The starting design was a 75-residue minibinder of three helices, set against an archaeal NadR/Ttd14 AAA domain-containing protein.

Target sequence: MDAIFRKARLTFIVLEGFSGTGKTTLAKTLEQRGWMRLAESAHAVSSEIPVGERADTFSDFSLVGATMQYASIIARSRREREIVAEGYFLSDLAYALIRYELRKSAAYPHLLEMVRNVLRERVLRPDLYLLLRAHPATIRRRQEEKNEREKNVSKFFRERYYTAIEYIHGELRQGNLEIVNTDSDAEKTLAMIMTKLRSHGIEVSAS

Starting design: MDDFEIYDFGLMLIKKGLEVKVKENGKNEKVKKIVKKQIEFLEKAIKELDEEDEEEKEMYTQELELYKEFLKKME

This is the structural model for those sequences.
């Protein structure tokens, strides 16, 4: 494979993690270093669309639909820019799976099939998922500081989210997933993340 | 799969979700309110795009037309 073929698709990283684990801070850091940042696709839907505990089948289809729009941008942009996305299909499907298990949404089996088909396209596959974790107290504090849409989800959702992500990652048969604890201060956490990126052959330019 | 095929797939999912919402809740004022608020959201987002963001504007405009068409069917 020559260099021209390898450069047809620049690095694409996805940050997964429950709200309050530091995704936006890391994404903005990469943006300052020249990466294209894609904010959470949930920001592309009205606050009147049900989310959190009130979310339903409509919510799950809408959120995955918005993420498909981001996938379209990724397909165009990967030739010219490294990309970091704050969430992608794993988070969407994890919430849909949990809602399906709770009988609050019927979307999950349909959405899993659709996403599996889309990700057959290599340009749409992330090179690496970073799954960010933090202690509940850290999450709560950060969510309160950010005034996020879904601040106070149940302990069950927080714990089930991570096992759902790992399950769905297995169903999509993607091999590059790293788990990162983000309780440490920002500087120490960033250093750990940069080390993990380098271990996967991903270089981040100094700012 | 090219950019338009990926985007059209996203619109299909949104359309599917709307159809399910109407099937589960009927053509009632709560469903209409949700659709109207999404239209308002998209209209604002389109207005706030730079003139140079033609592709994003086209994407949001196509999604907006989907919601407008759906609202019209509910009236």
């Amino acid at each position: 494979m020559d260099a021209i073929f390898r450069k047809a698709r620049l690095t694409f990283i996805v940050l997964e993690g429950f709200s309050g684990t530091g995704k936006t801070t890391l994404a903005k850091t990469l943006e300052q270093r020249g990466w294209m940042r894609l904010a959470e696709s949930a920001h592309a839907v009205s606050s009147e669309i049900p989310v959190g505990e009130r979310a339903d089948t409509f919510s799950d289809f809408s959120l995955v639909g918005a993420t498909m729009q981001y996938a379209s941008i990724i397909a165009r942009s990967r030739r010219e820019r490294e990309i970091v996305a704050e969430g992608y299909f794993l988070s969407d499907l994890a919430y849909a799976l949990i809602r399906y298990e709770l009988r609050k949404s019927a979307a999950y089996p349909h959405l899993l099939e659709m996403v599996r088909n889309v990700l057959r396209e290599r340009v749409l596959r992330p090179d690496l998922y970073l799954l960010l974790r933090a202690h509940p107290a850290t999450i709560r504090r950060r969510q309160e500081e950010k005034n996020e849409r879904e601040k106070n989800v149940s302990k069950f959702f927080r714990e089930r989210y991570y096992t759902a992500i790992e399950y769905i990652h297995g169903e999509l048969r993607q091999g590059n997933l790293e788990i990162v604890n983000t309780d440490s201060d920002a500087e120490k956490t960033l250093a750990m993340i940069m080390t993990k990126l380098r271990s996967h052959g991903i270089e981040v330019s100094a700012s | 799969m090219d950019d338009f095929e990926i985007y059209d797939f996203g619109l299909m999912l949104i359309k599917k979700g709307l159809e399910v919402k109407v099937k589960e809740n009927g053509k009632n004022e709560k469903v209409k309110k949700i659709v109207k608020k999404q239209i308002e959201f998209l209209e604002k987002a389109i207005k706030e795009l730079d003139e140079e963001d033609e592709e994003e504007k086209e994407m949001y405009t196509q999604e907006l037309e989907l919601y407008k068409e759906f609202l019209k069917k509910m009236e």

The binder's first helix supplied most of the interface. Its I6, F9 and L13 lay along a largely nonpolar stretch of the target that included M68, M114, V118 and L124, while its L18 and K21 met target F58. The second helix reached the target loop around S46, and the third touched target Q69 and R76. Nothing here was measured; every structure and outcome was computed.

## Variant 1: D3F

Carrying D3F, the binder was predicted to bind about as well as the baseline, meaning the best design so far. Binder D3, early in the first helix, had rested against target R76. The phenylalanine only grazed target S72, although binder M1 picked up target V118. The ring apparently found little to bury itself against, and the edit was not kept.

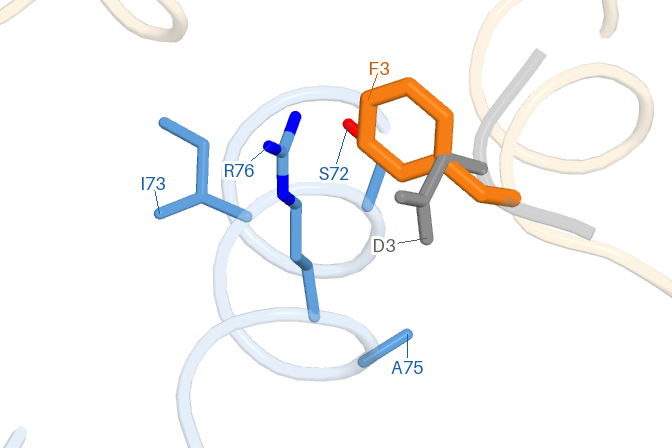
D3F beside target S72, I73, A75 and R76, with the old side chain gray, the new one orange and target residues blue. Dashes in these pictures mark polar contacts in a single prediction; the text counts only contacts that most of the models share.

## Variant 2: L18D

Following L18D, predicted binding was sharply reduced. Binder L18 had packed against target F58, and the variant could not be placed reliably on the target. A short, charged aspartate is probably a poor substitute for leucine against an aromatic ring, and leucine stayed.

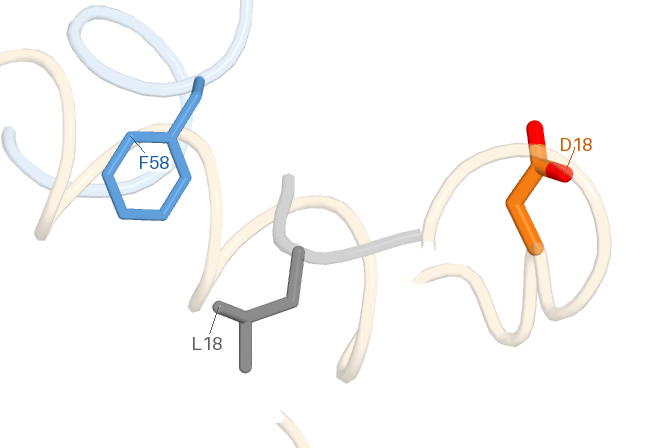
L18D near target F58, overlaid on the earlier design's pose.

## Variant 3: M1F

If M1F was introduced, binding was expected to stay about the same. The binder's first residue traded packing on target E121 for packing on N117 and V118. Its hydrogen bond to target E121 survived, being made by the backbone. The exchange seemed an even one, and the baseline stood.

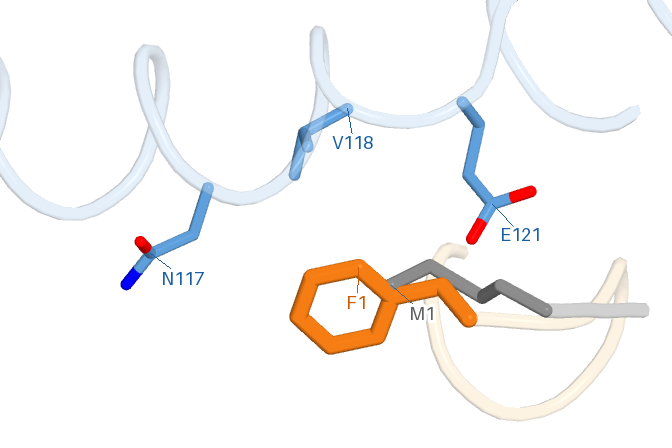
M1F with target N117, V118 and E121.

## Variant 4: Q38L

As I read the prediction, Q38L was a loss for binding. Binder Q38, in the second helix, had hydrogen-bonded to the backbone of target S46. Loops often leave backbone groups free for such partners, and a leucine side chain cannot serve as one. That may explain why the variant had no dependable pose; it was dropped.

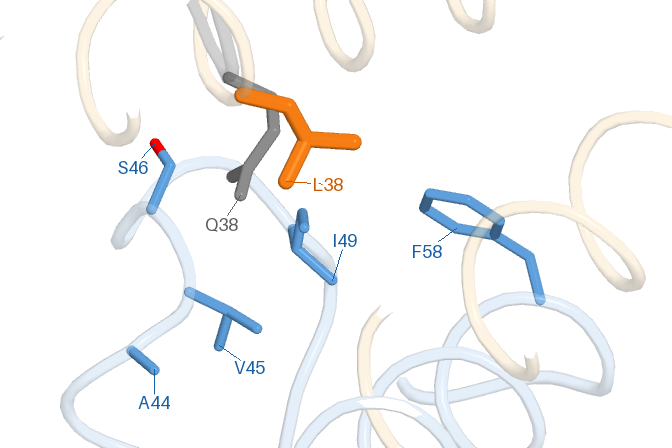
Q38L overlaid on the earlier design's pose, near target A44, V45, S46, I49 and F58.

## Variant 5: E24K

Consider E24K, which worsened modelled binding. Binder E24, late in the first helix, sat near the likewise negative target D56, so a lysine might have been expected to relieve repulsion. Instead the binder's placement became uncertain. The contacts did not explain this, and E24 remained.

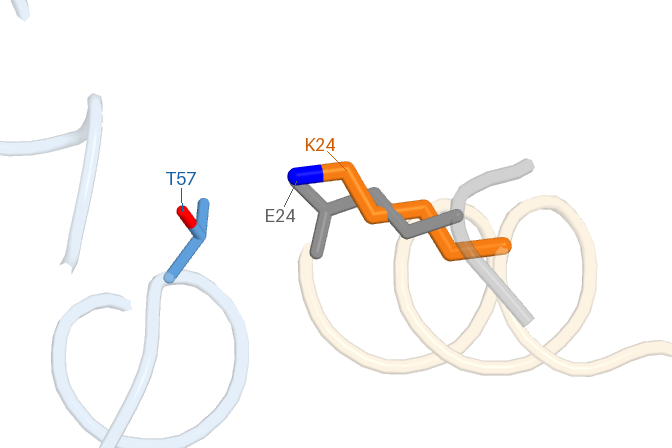
E24K beside target T57.

## Variant 6: E63D

Carrying E63D, the binder fell below the baseline in predicted binding. Binder E63, in the third helix, had only brushed target Q69, yet shortening it by one carbon left no trustworthy pose. So light a contact hardly accounted for the result. The edit was discarded.

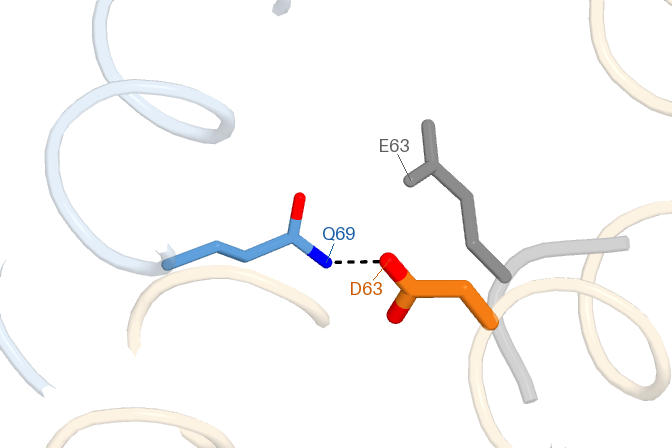
E63D beside target Q69.

## Variant 7: L13Q

Following L13Q, computed binding was enhanced. Binder L13, midway along the first helix, had lain among target F61, V64, G65, M68, L111 and M114. Glutamine kept the packing on the methionines and added a hydrogen bond to target H110. Its nonpolar stem and polar tip plausibly suited a greasy patch bordered by histidine. This variant became the baseline.

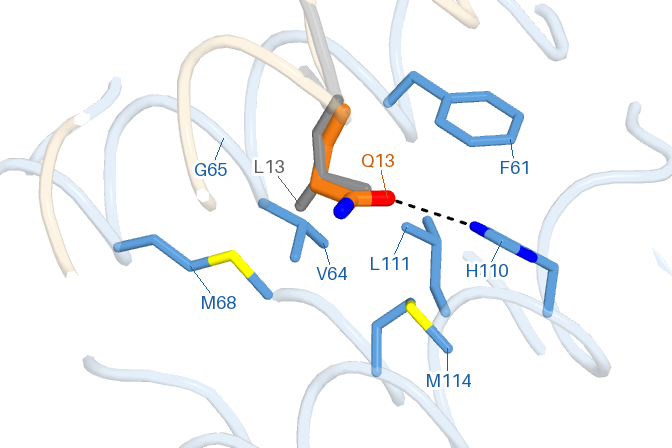
L13Q among target F61, M68, H110, L111 and M114.

## Variant 8: L18A

If L18A was introduced, binding was predicted to weaken greatly. No convincing pose remained once the leucine that met target F58 was trimmed, and the edit was rejected. Alanine is uncharged, so together with L18D this suggested that losing nonpolar bulk was enough to do the damage.

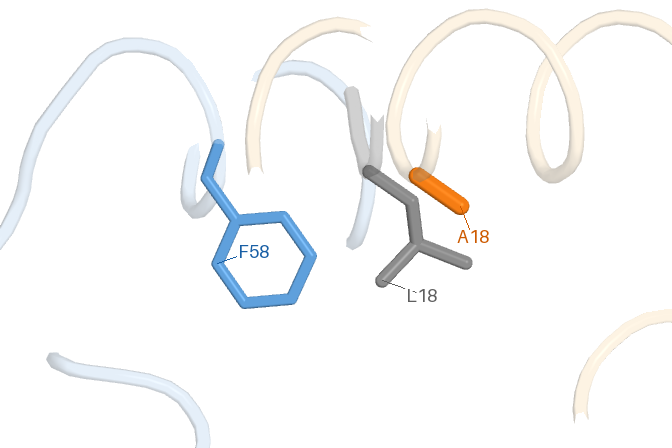
L18A near target F58, superimposed on the earlier design's pose.

## Variant 9: E63D with Q13 in place

To my eye, E63D on the new baseline was a large predicted loss. Binder E63 now hydrogen-bonded to target Q69, and the variant again lacked a reliable pose. Aspartate keeps the charge but has less reach, which may have mattered more with a hydrogen bond at stake. Glutamate was retained.

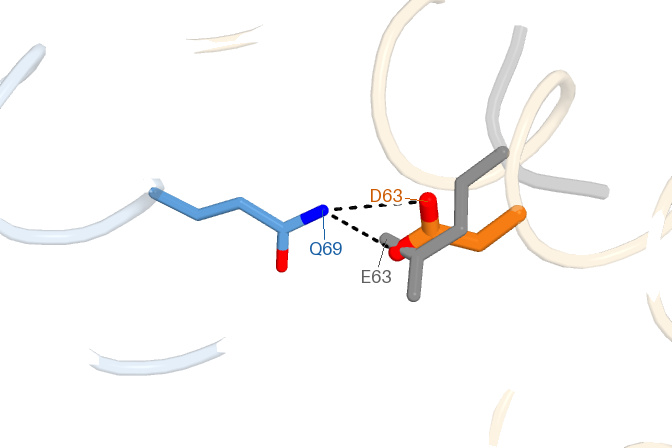
E63D and its target neighbour Q69.

## Variant 10: G10N

Consider G10N, which made predicted binding much worse. Binder G10, in the first helix, had lightly touched target G65 and M68. Glycines let helices approach closely, so asparagine probably had no room. The variant could not be positioned with confidence and was set aside.

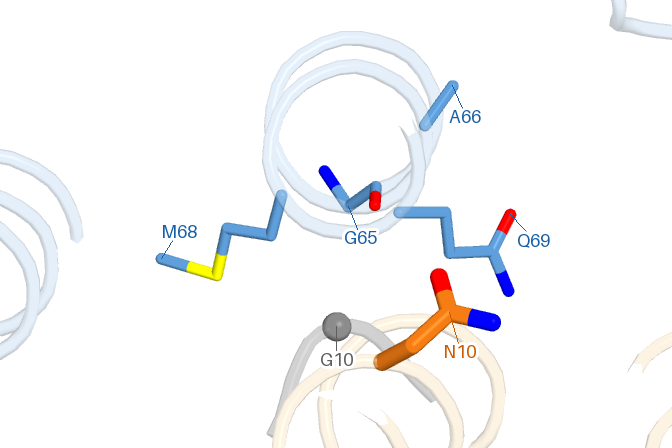
G10N overlaid on the earlier design's pose, facing target G65, A66, M68 and Q69.

## Variant 11: K37F

Carrying K37F, the binder was severely impaired in modelled binding. Binder K37, in the second helix, had lain against target E48, and the variant gave no clear pose. A flexible, positive side chain presumably suited that acidic loop residue better than an aromatic ring did. Lysine stayed.

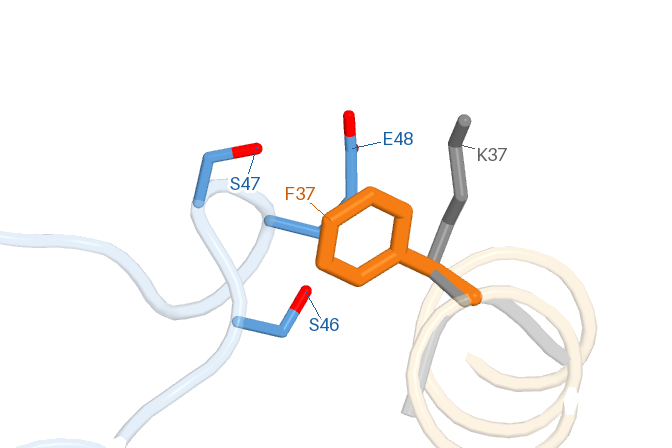
K37F superimposed on the earlier design's pose, by target S46, S47 and E48.

## Variant 12: K16I

Following K16I, predicted binding improved. Binder K16, in the first helix, had touched target F61 and H110, whereas isoleucine touched F61 alone. Elsewhere, binder L11, Q13 and E56 gained packing on target Q69, G65 and I73, respectively. A compact nonpolar group may have matched the ring better and let the binder settle. The edit joined L13Q in the baseline.

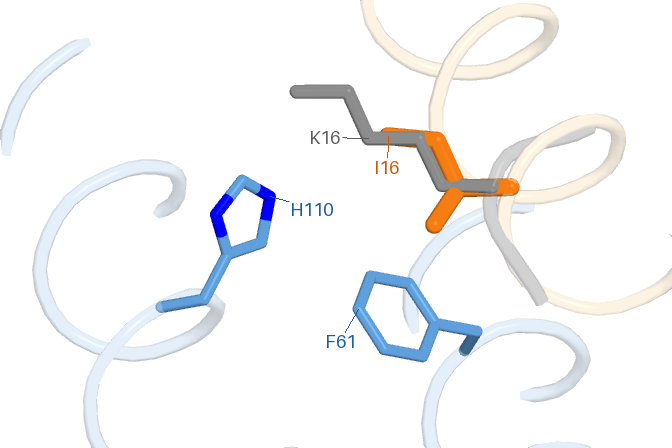
K16I with target F61 and H110.

## Variant 13: Y7A

If Y7A was introduced, binding was expected to strengthen. In this baseline, binder Y7 on the first helix only skimmed target Q69. Alanine lightly touched target Q69 and S72, while binder D3 gained packing on target R76 and binder I6 on target A71. Removing an underused ring perhaps let this end of the helix sit closer. The edit was carried forward.

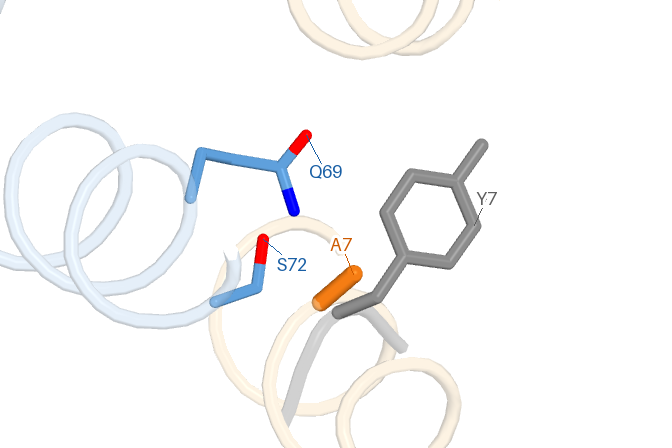
Y7A beside target Q69 and S72.

## Variant 14: I34M

The way I saw it, I34M was a non-event for predicted binding. This second-helix position kept target F58 and swapped target E48 for I49. Binder Y60 gained packing on target A44 but lost its hydrogen bond to the backbone of target A42. The changes seemed to cancel, and the baseline kept isoleucine.

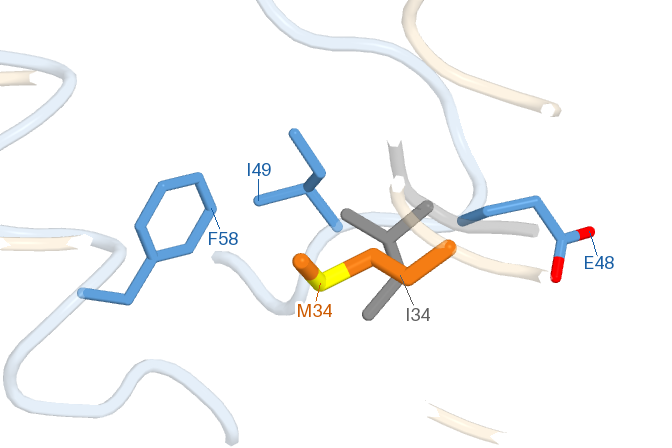
I34M among target E48, I49 and F58.

## Variant 15: I6L

Consider I6L, which weakened computed binding. Like the binder's I6, leucine packed on target A71, S72 and L124, and it also reached V118. However, at the far end of the helix, binder E24 came near the like charge of target D56. A shift in seating may have outweighed the extra packing, and the edit was not adopted.

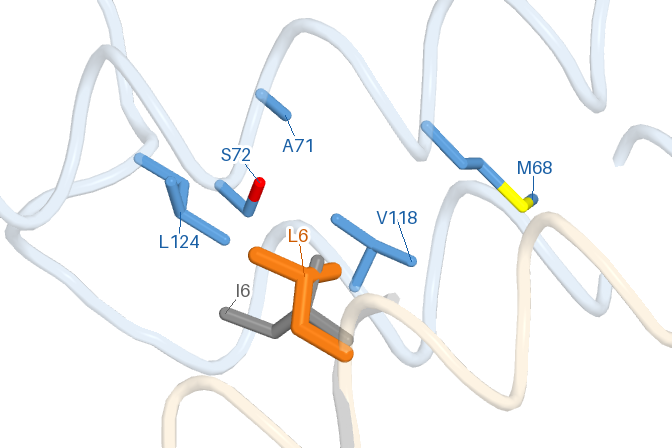
I6L among target M68, A71, S72, V118 and L124.

## Variant 16: G17S

Carrying G17S, the binder was predicted to bind far less well than the baseline. Binder G17, in the first helix, had just brushed target F58 and F61, and with serine no credible pose emerged. Even a small side chain probably crowded those rings, so the faint contact may have reflected a tight fit. Glycine remained.

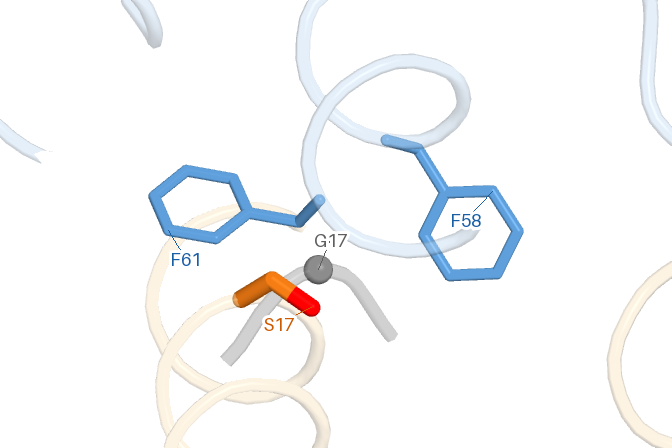
G17S overlaid on the earlier design's pose, near target F58 and F61.

## Variant 17: L11N

Following L11N, modelled binding dropped steeply. Binder L11 had packed against target Q69, and the variant's position was left unresolved. Asparagine is more polar and less favourable in helices, so it may have cost both packing and stability in the first helix. The baseline was unchanged.

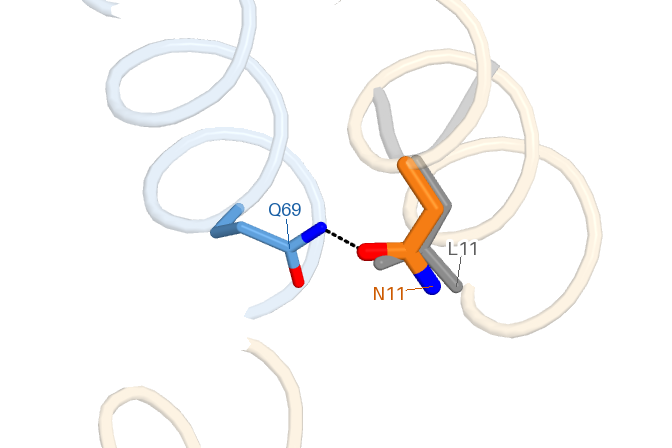
L11N beside target Q69.

## The resulting design

The best design combined L13Q, K16I and Y7A. It was predicted to bind far better than the start, and its interface was modelled with confidence.

Final sequence: MDDFEIADFGLMQIKIGLEVKVKENGKNEKVKKIVKKQIEFLEKAIKELDEEDEEEKEMYTQELELYKEFLKKME

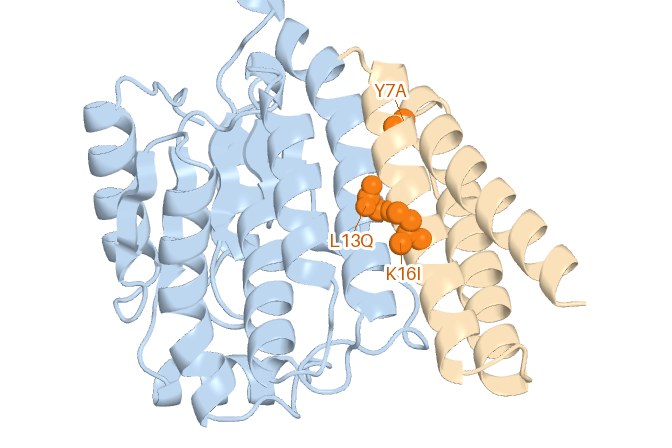
The whole final complex, with the target pale blue, the binder pale orange and the side chains from Y7A, L13Q and K16I as orange spheres.

## What this target wants

The predictions favored a closely seated first helix. They preferred binder L18 against target F58, binder I16 against target F61, and isoleucine over leucine at binder position 6. At binder position 13 they favored glutamine, which could pack on the target's methionines while hydrogen-bonding to its H110. Small residues mattered too, with alanine preferred at binder position 7 and glycine at 10 and 17.

Around that core, they favored binder L11 and E63 beside target Q69, binder Q38 as a hydrogen-bond partner for target S46, and binder K37 next to target E48. Binder positions 1, 3 and 34 tolerated the substitutions tried.

The predictions argued against enlarging those glycines, replacing binder L11 or L18 with polar residues, shortening binder L18 or E63, and making binder K37 or Q38 nonpolar. They also disfavored reversing the charge of binder E24, despite its apparent repulsion from target D56.